Interviewer: What is the target, and where does the binder sit?

Designer: It is a ricin B lectin domain-containing protein from Pleosporaceae. The site spans strands and loops bearing aromatic and charged side chains, faced by helices 3 and 4 of a 79-residue minibinder.

Interviewer: The target sequence is: MSFTHTVYIIAINGGHVVEADNTGKEIKTQKATVSKSQQWVVERKDAHKADEFALRNVATNAYLGAPKGVSGTYCTTNTKQFWRAEPGHAPGSFWLKNLEFDDACLCNSGAKTTANSIVYMWQKDDGWVQSMLWYLRDVNDKGLF

The starting binder is: MSVREVLKEELKELEKELDAVADDPSLTLKEAKSKFSRIAHKFLDKVSGRLNDKQIKELLDFIVEAEERLVEKVKKRNQ

Folding the sequences together gives this model.
């Protein structure tokens, strides 16, 4: 039996966190708060593999996903999908690859560093790390707040 | 204001460039998608600072539709 933990999903570009809105259907990065809408339970696909998991929003109990893997497709919280954390270029960072699709990663709107930025799917691109790299930080880590 | 009104000729130039990738018979599906992705990503980074959230969504919708057309063209060419 594995232990689950709860994380903030933090964009390295701007440091904002992935949040589901009240309906759970709109996913954006926002300024970090203590809100459950910004907290995601890491649920391993296989108890023996720490790097493949579903992400369940604490506020809505729905999972991070997308309806397609085509670059530009908005994320939603309706469909349970599994993600793989692949080590990123910055220490401790990850690409979050959506395993439902051939080559689609979690992406933040362009090079924006401001809050309220749309989160969507994009083909992995090693040359454009600003919008595609994330930290997964335990909600109990005081360094975030 | 729509993203087409803000970007005008820049968006037309993007569309032409993406169509050229879709129409290049020397590219495999994987190569075409990769080239498409890099062109679209570079364009989005270039213009995103001038766009509000609605306009970014409109541009993303345009990109999704363009990639779907590319995939269809390449698949038909390979039949």
């Amino acid at each position: 039996m594995s232990f689950t933990h709860t994380v903030y999903i933090i964009a390295i570009n701007g440091g904002h966190v992935v949040e589901a809105d009240n309906t759970g259907k709109e996913i954006k990065t926002q300024k970090a708060t203590v809100s459950k809408s910004q907290q995601w339970v890491v649920e391993r696909k296989d108890a023996h593999k720490a790097d493949e998991f579903a992400l369940r929003n604490v506020a809505t109990n729905a999972y991070l996903g997308a309806p397609k893997g085509v670059s530009g497709t908005y994320c939603t919280t309706n469909t349970k999908q599994f993600w793989r954390a692949e080590p990123g270029h910055a220490p401790g960072s990850f690409w979050l690859k959506n395993l439902e699709f051939d080559d689609a990663c979690l992406c933040n709107s362009g090079a924006k560093t401001t809050a309220n930025s749309i989160v969507y799917m994009w083909q992995k691109d090693d040359g454009w790390v600003q919008s595609m790299l994330w930290y997964l930080r335990d909600v109990n880590d005081k360094g975030l707040f | 204001m729509s993203v087409r009104e803000v970007l005008k000729e820049e968006l037309k130039e993007l569309e032409k460039e993406l169509d050229a990738v879709a129409d290049d018979p020397s590219l495999t599906l994987k190569e075409a998608k990769s080239k498409f992705s890099r062109i679209a990503h570079k364009f989005l980074d270039k213009v995103s600072g001038r766009l509000n959230d609605k306009q970014i969504k409109e541009l993303l919708d345009f990109i999704v539709e363009a990639e779907e057309r590319l995939v269809e063209k390449v698949k038909k060419r390979n039949q």

How should we read the trials?

Designer: All structures and outcomes are computed predictions, untested by experiment. Each trial makes substitutions in the template, meaning the best binder so far.

Interviewer: Trial 1 changes serine 37 to alanine and aspartate 45 to asparagine. What happens?

Designer: Predicted affinity increases, and this becomes the template. Ala37 still hydrogen-bonds to target Trp122, using its backbone, so the serine hydroxyl seems dispensable. Asn45 stays against target Trp128, where a neutral amide may suit the ring better than a charge.

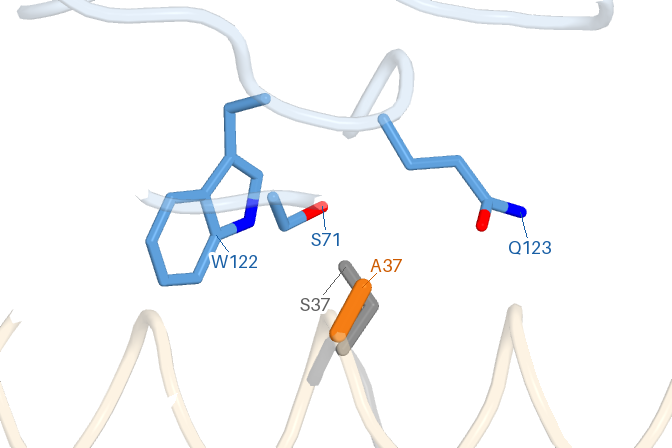
Serine 37 to alanine near target Trp122 and Gln123, with the old side chain gray, the new orange and target residues blue. Only one of the repeated predictions is pictured each time, with dashes for its possible hydrogen bonds; the discussion ignores those that don't recur across predictions.

Interviewer: Trial 2 takes glutamate 31 to glutamine, asparagine 45 to aspartate and lysine 57 to arginine.

Designer: The calculation disfavors it. Arg57 reproduces lysine's contacts, including the salt bridge to target Glu26, and position 31 has no stable partner either way. Asp45 only grazes target Trp128, making that reversal the likeliest cause.

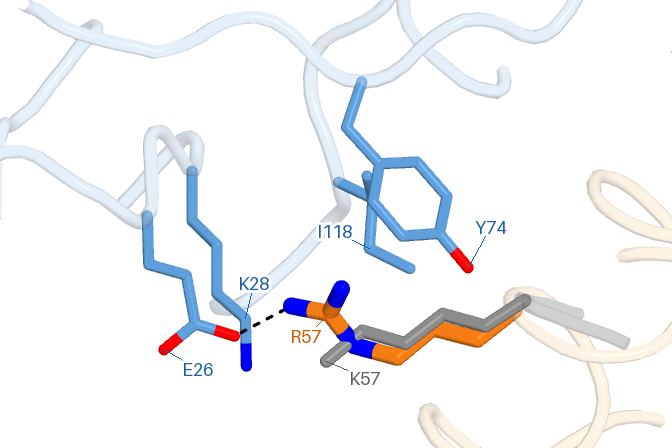
Lysine 57 to arginine, with target Glu26, Lys28, Tyr74 and Ile118.

Interviewer: What about trial 3: lysine 57 to alanine, leucine 60 to serine and valine 64 to methionine?

Designer: Predicted affinity decreases sharply, and the binder cannot be placed reliably. The original side chains cover target Val70, Gly72, Tyr74, Ile118 and Tyr120, so shrinking positions 57 and 60 plausibly strips away much of helix 4's grip.

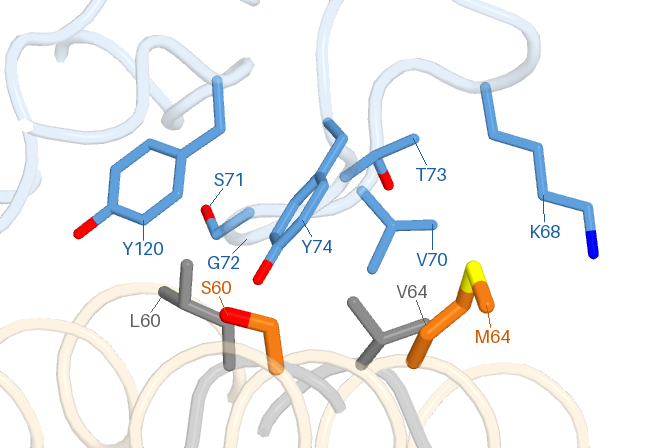
Leucine 60 to serine and valine 64 to methionine, near target Val70, Gly72 and Tyr74.

Interviewer: Trial 4 combines serine 48 to glutamate, lysine 57 to alanine and aspartate 61 to glutamate.

Designer: It is disfavored by the calculation. Glu48 gains a hydrogen bond to the backbone of target Gly110. However, Ala57 gives up the salt bridge to target Glu26, and Glu61 loses the hydrogen bond to target Tyr74. Those losses apparently outweigh the gain.

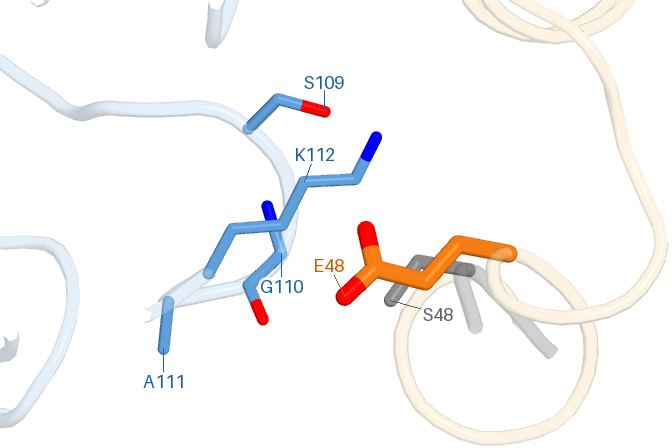
Serine 48 to glutamate, beside target Ser109, Gly110 and Lys112.

Interviewer: And trial 5, asparagine 45 to isoleucine with valine 64 to methionine?

Designer: There is a large decrease in predicted affinity. Ile45 adds packing around target Trp128, Met64 shifts from target Gly72 to Thr73, and binder Leu51 loses its backbone bond to target Lys112. Methionine may be too long here, though neither substitution is isolated.

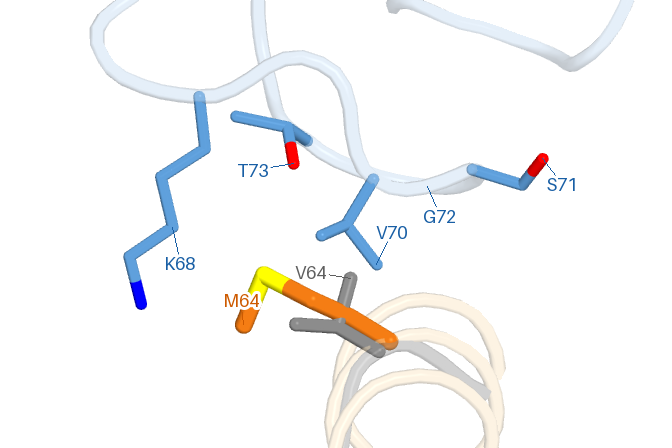
Valine 64 to methionine, with target Val70, Gly72 and Thr73.

Interviewer: Trial 6 changes arginine 38 to glutamine, leucine 51 to glutamate and aspartate 53 to proline.

Designer: Predicted affinity decreases. Pro53 cannot keep the salt bridge to target Lys28, and Glu51 lets go of target Lys112. Position 38 only skims target Asp125 before and after, so the cost probably lies with the other substitutions.

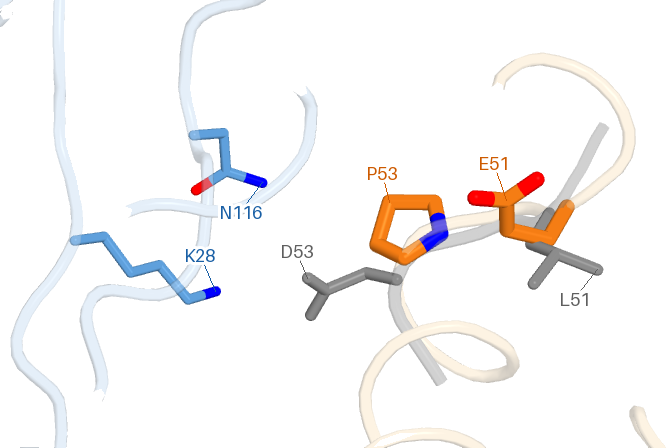
Aspartate 53 to proline and leucine 51 to glutamate, with target Lys28 and Asn116.

Interviewer: How does trial 7 fare, with asparagine 45 to tyrosine and leucine 60 to tyrosine?

Designer: The calculation strongly disfavors it. Tyr45 remains on target Trp128 and Tyr60 adds a hydrogen bond to target Tyr120, but binder His41 loses target Asp125, Ser131 and Met132. The bulkier rings may disturb how the neighboring residues sit.

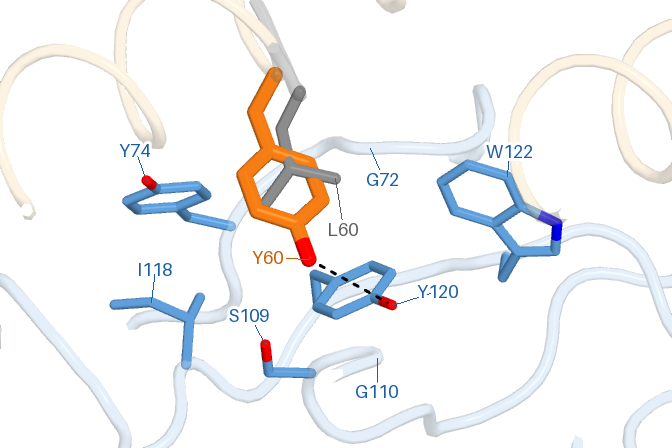
Leucine 60 to tyrosine, among target Tyr74, Tyr120 and Trp122.

Interviewer: Trial 8 brings alanine 37 to arginine, arginine 38 to histidine and isoleucine 63 to lysine.

Designer: This set decreases predicted affinity. His38 hydrogen-bonds to target Asp125, and Arg37 and Lys63 reach target Ser71. Meanwhile, helix 4 loses packing on target Val70 and Gly72. New polar contacts, which compete with water, may not repay that loss.

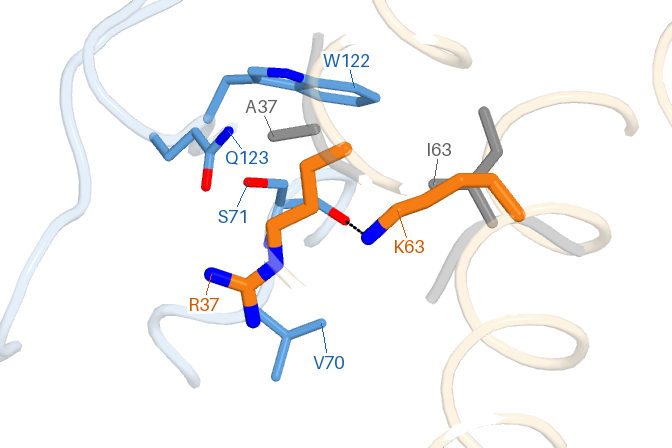
Alanine 37 to arginine and isoleucine 63 to lysine, near target Ser71, Trp122 and Gln123.

Interviewer: In trial 9, it is alanine 37 to glutamate, alanine 40 to leucine and aspartate 61 to asparagine.

Designer: That is heavily disfavored by the calculation, with no dependable binding geometry. The template's alanines lie against target Trp122 and Gln123. Leucine might crowd the tryptophan, but there are no trustworthy new contacts to confirm it.

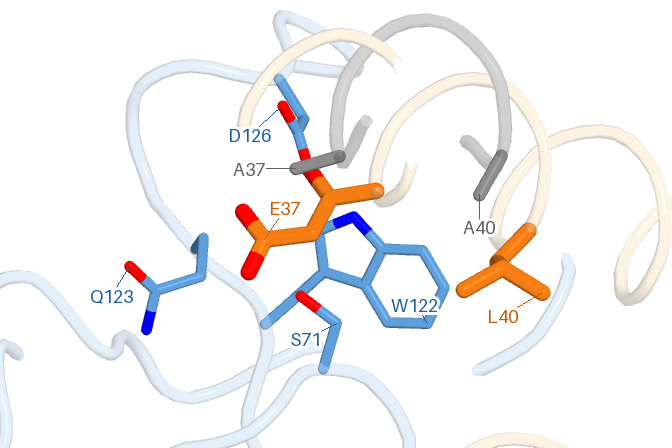
Alanine 37 to glutamate and alanine 40 to leucine, beside target Trp122 and Gln123.

Interviewer: Trial 10 changes serine 34 to lysine, leucine 44 to isoleucine and isoleucine 56 to phenylalanine.

Designer: Predicted affinity increases, and all three enter the template. Ile44 touches target Trp128 as well as Trp122. Phe56 rests on target Ile118 and Tyr120, where isoleucine hardly reached the surface. Position 34 stays peripheral, so fuller hydrophobic packing is the likely explanation.

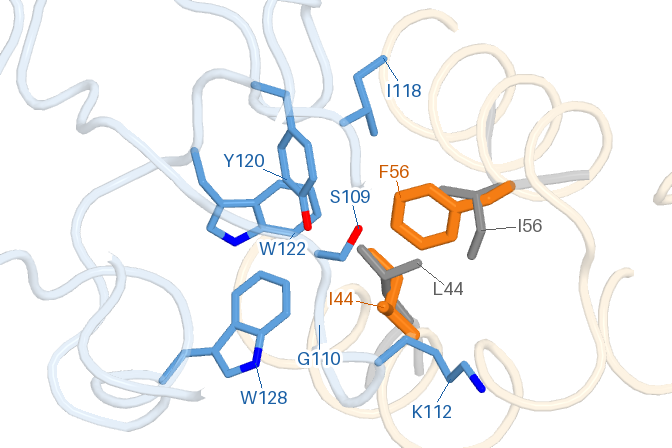
Isoleucine 56 to phenylalanine and leucine 44 to isoleucine, with target Ile118, Tyr120, Trp122 and Trp128.

Interviewer: What of trial 11: phenylalanine 56 to histidine, leucine 60 to valine and glutamate 68 to aspartate?

Designer: Predicted affinity is essentially unchanged, so the template stays. Val60 loses target Gly72, and the salt bridges to target Lys68 and Glu26 disappear. In possible compensation, His56 hydrogen-bonds to target Ser109 and binder Lys30 pairs with target Asp102.

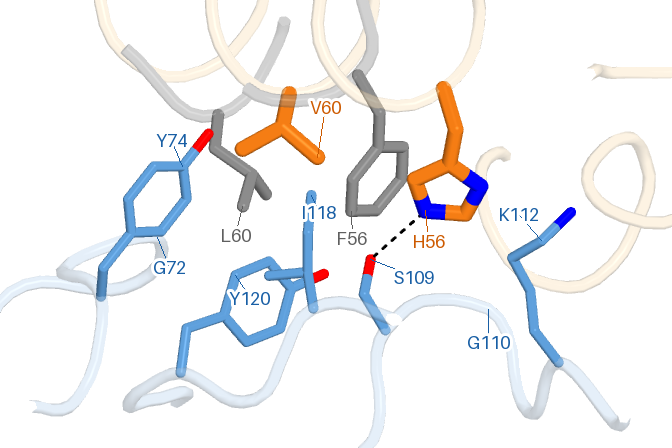
Leucine 60 to valine and phenylalanine 56 to histidine, near target Tyr74, Ser109 and Tyr120.

Interviewer: Trial 12 takes aspartate 61 to isoleucine, isoleucine 63 to valine and glutamate 68 to asparagine.

Designer: Predicted affinity decreases greatly. Val63 still meets target Trp122, but Ile61 cannot hydrogen-bond to target Tyr74, and Asn68 leaves target Lys68 and Val70. Binder Phe56 also slips off target Ile118. Removing both acids probably loosens helix 4.

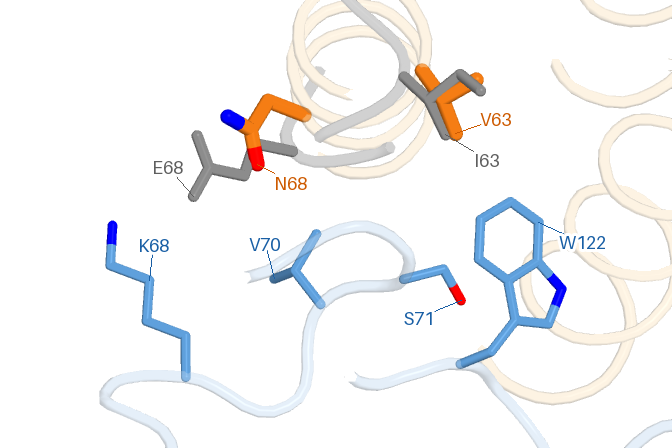
Isoleucine 63 to valine and glutamate 68 to asparagine, with target Lys68, Val70 and Trp122.

Interviewer: And lysine 33 to tyrosine with aspartate 53 to serine, in trial 13?

Designer: The pair is strongly disfavored by the calculation. Tyr33 lies against target Gln123, as lysine does. Ser53 loses both the salt bridge to target Lys28 and the hydrogen bond to target Asn116, again suggesting that an acid matters here.

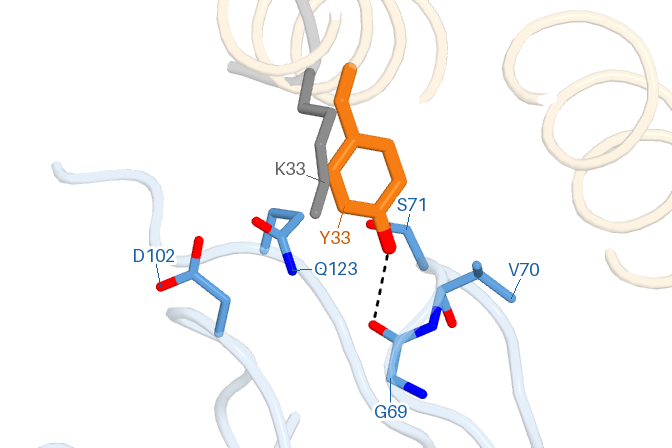
Lysine 33 to tyrosine, near target Asp102 and Gln123.

Interviewer: Trial 14 pairs isoleucine 44 to methionine with glutamate 67 to tyrosine.

Designer: A steep decrease in predicted affinity follows. Met44 trades target Trp128 for Tyr120, while Tyr67 swaps a hydrogen bond to the backbone of target Ser71 for one to Gln123. Either exchange could be responsible.

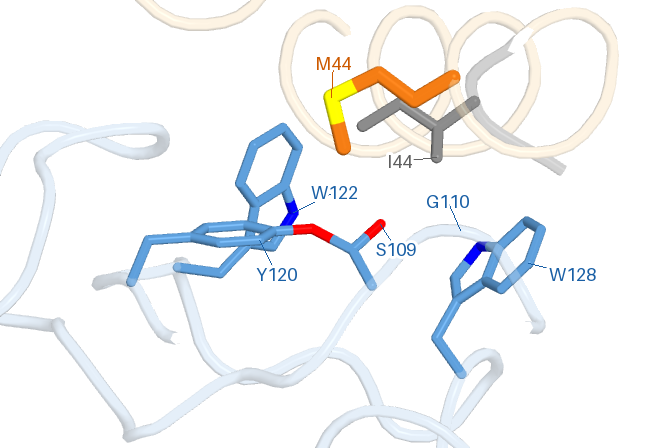
Isoleucine 44 to methionine, among target Tyr120, Trp122 and Trp128.

Interviewer: Trial 15 has serine 48 to threonine, aspartate 61 to serine and glutamate 68 to asparagine.

Designer: The calculation disfavors it by a wide margin. Position 48 remains marginal, while the bonds to target Tyr74 and Lys68 vanish, as in trial 12. Since trial 11 tolerates losing the Lys68 bridge, suspicion falls more on replacing binder Asp61.

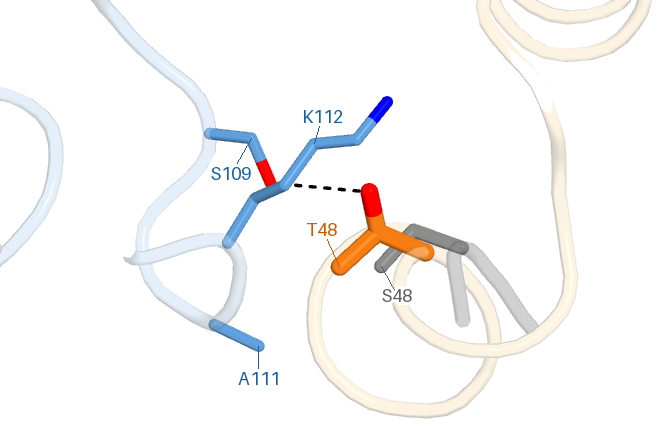
Serine 48 to threonine, beside target Ser109, Ala111 and Lys112.

Interviewer: What happens in trial 16, with histidine 41 to methionine, aspartate 53 to glutamate and valine 64 to alanine?

Designer: It is favored by the calculation and becomes the template. Met41 gives up a hydrogen bond to target Asp125 but lies across Trp122, Gly127 and Trp128, where a flexible nonpolar chain may fit better. Glu53 preserves the bridge to target Lys28, and Ala64 keeps target Gly72 while releasing Val70. The credit cannot be divided.

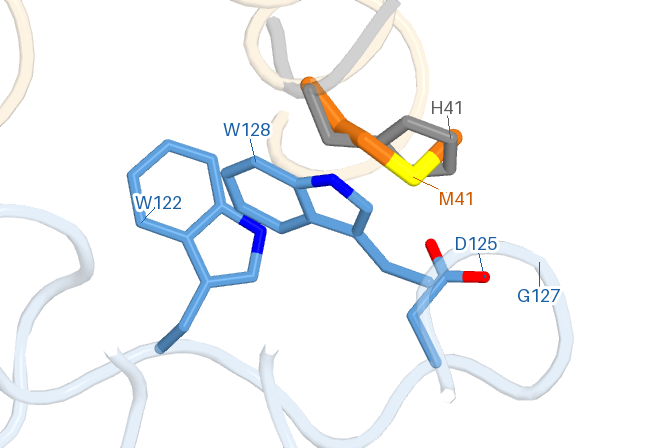
Histidine 41 to methionine, with target Trp122, Asp125, Gly127 and Trp128.

Interviewer: Trial 17 changes lysine 34 to tyrosine, methionine 41 to leucine and leucine 60 to valine.

Designer: Predicted affinity decreases drastically, and no reliable arrangement emerges to explain why. Branched leucine may fit the target's tryptophans less well than methionine. Val60, tolerated in trial 11, might cover too little of the target now that binder position 64 is also smaller.

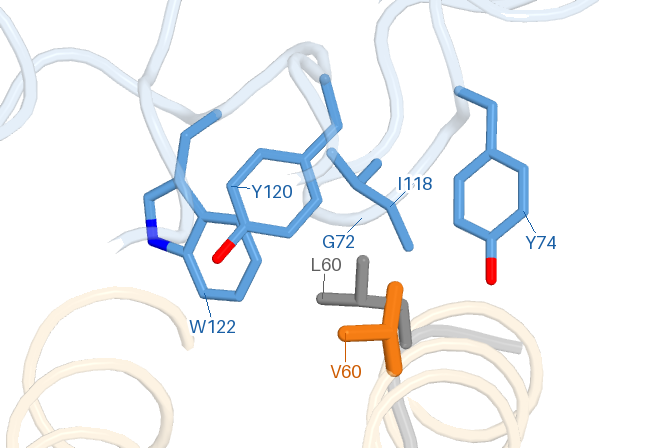
Leucine 60 to valine, near target Gly72, Tyr74 and Tyr120.

Interviewer: And trial 18, asparagine 45 to tyrosine with glutamate 67 to phenylalanine?

Designer: The calculation disfavors it. Tyr45 exchanges a hydrogen bond to target Trp128 for packing and a bond to target Ser131. Phe67 keeps target Val70 but loses glutamate's hydrogen bonds to Ser71, which the added packing may not make up for.

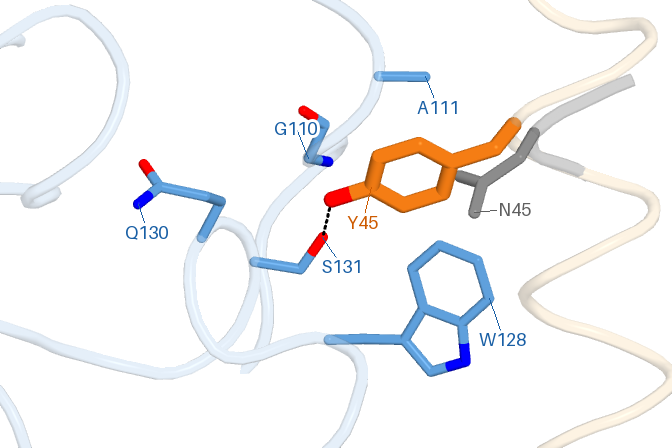
Asparagine 45 to tyrosine, with target Ala111, Trp128 and Ser131.

Interviewer: Which design comes out best overall?

Designer: The template from trial 16, whose predicted affinity is far above the start's, with a confidently modelled interface. It carries Lys34, Ala37, Met41, Ile44, Asn45, Glu53, Phe56 and Ala64.

Its sequence is: MSVREVLKEELKELEKELDAVADDPSLTLKEAKKKFARIAMKFINKVSGRLNEKQFKELLDFIAEAEERLVEKVKKRNQ

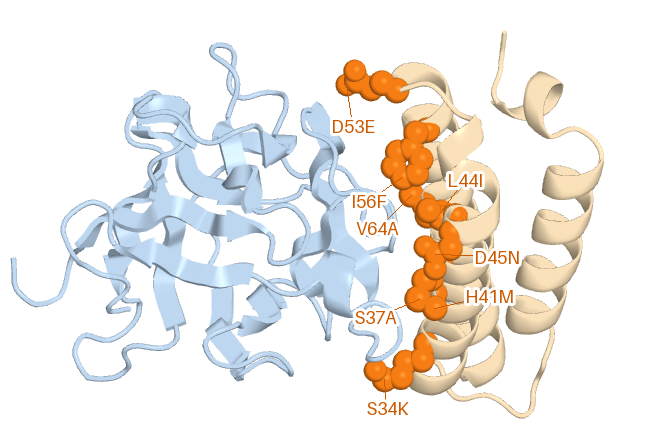
The final complex, with the target pale blue, the binder pale orange and side chains that differ from the start as orange spheres.

Interviewer: So what does this target want from a binder?

Designer: The predictions favor a closely fitted nonpolar center. On helix 3, that means small alanines at 37 and 40 against target Trp122, with Met41 and Ile44 spanning target Trp122 and Trp128. On helix 4, Phe56, Leu60 and Ile63 cover target Tyr74, Ile118, Tyr120 and Trp122, with a small residue at 64.

Around that center, they favor matched polar partners: neutral Asn45 at target Trp128, an acid at 53 for target Lys28, Lys57 for target Glu26, Asp61 for target Tyr74, and glutamates at 67 and 68 for target Ser71 and Lys68.

They disfavor combinations that remove the acid at 53, replace Asp61, or put methionine at 64 or aromatic rings at 45, 60 or 67, even when new contacts appear. Because the substitutions come in groups, each of these preferences remains an inference.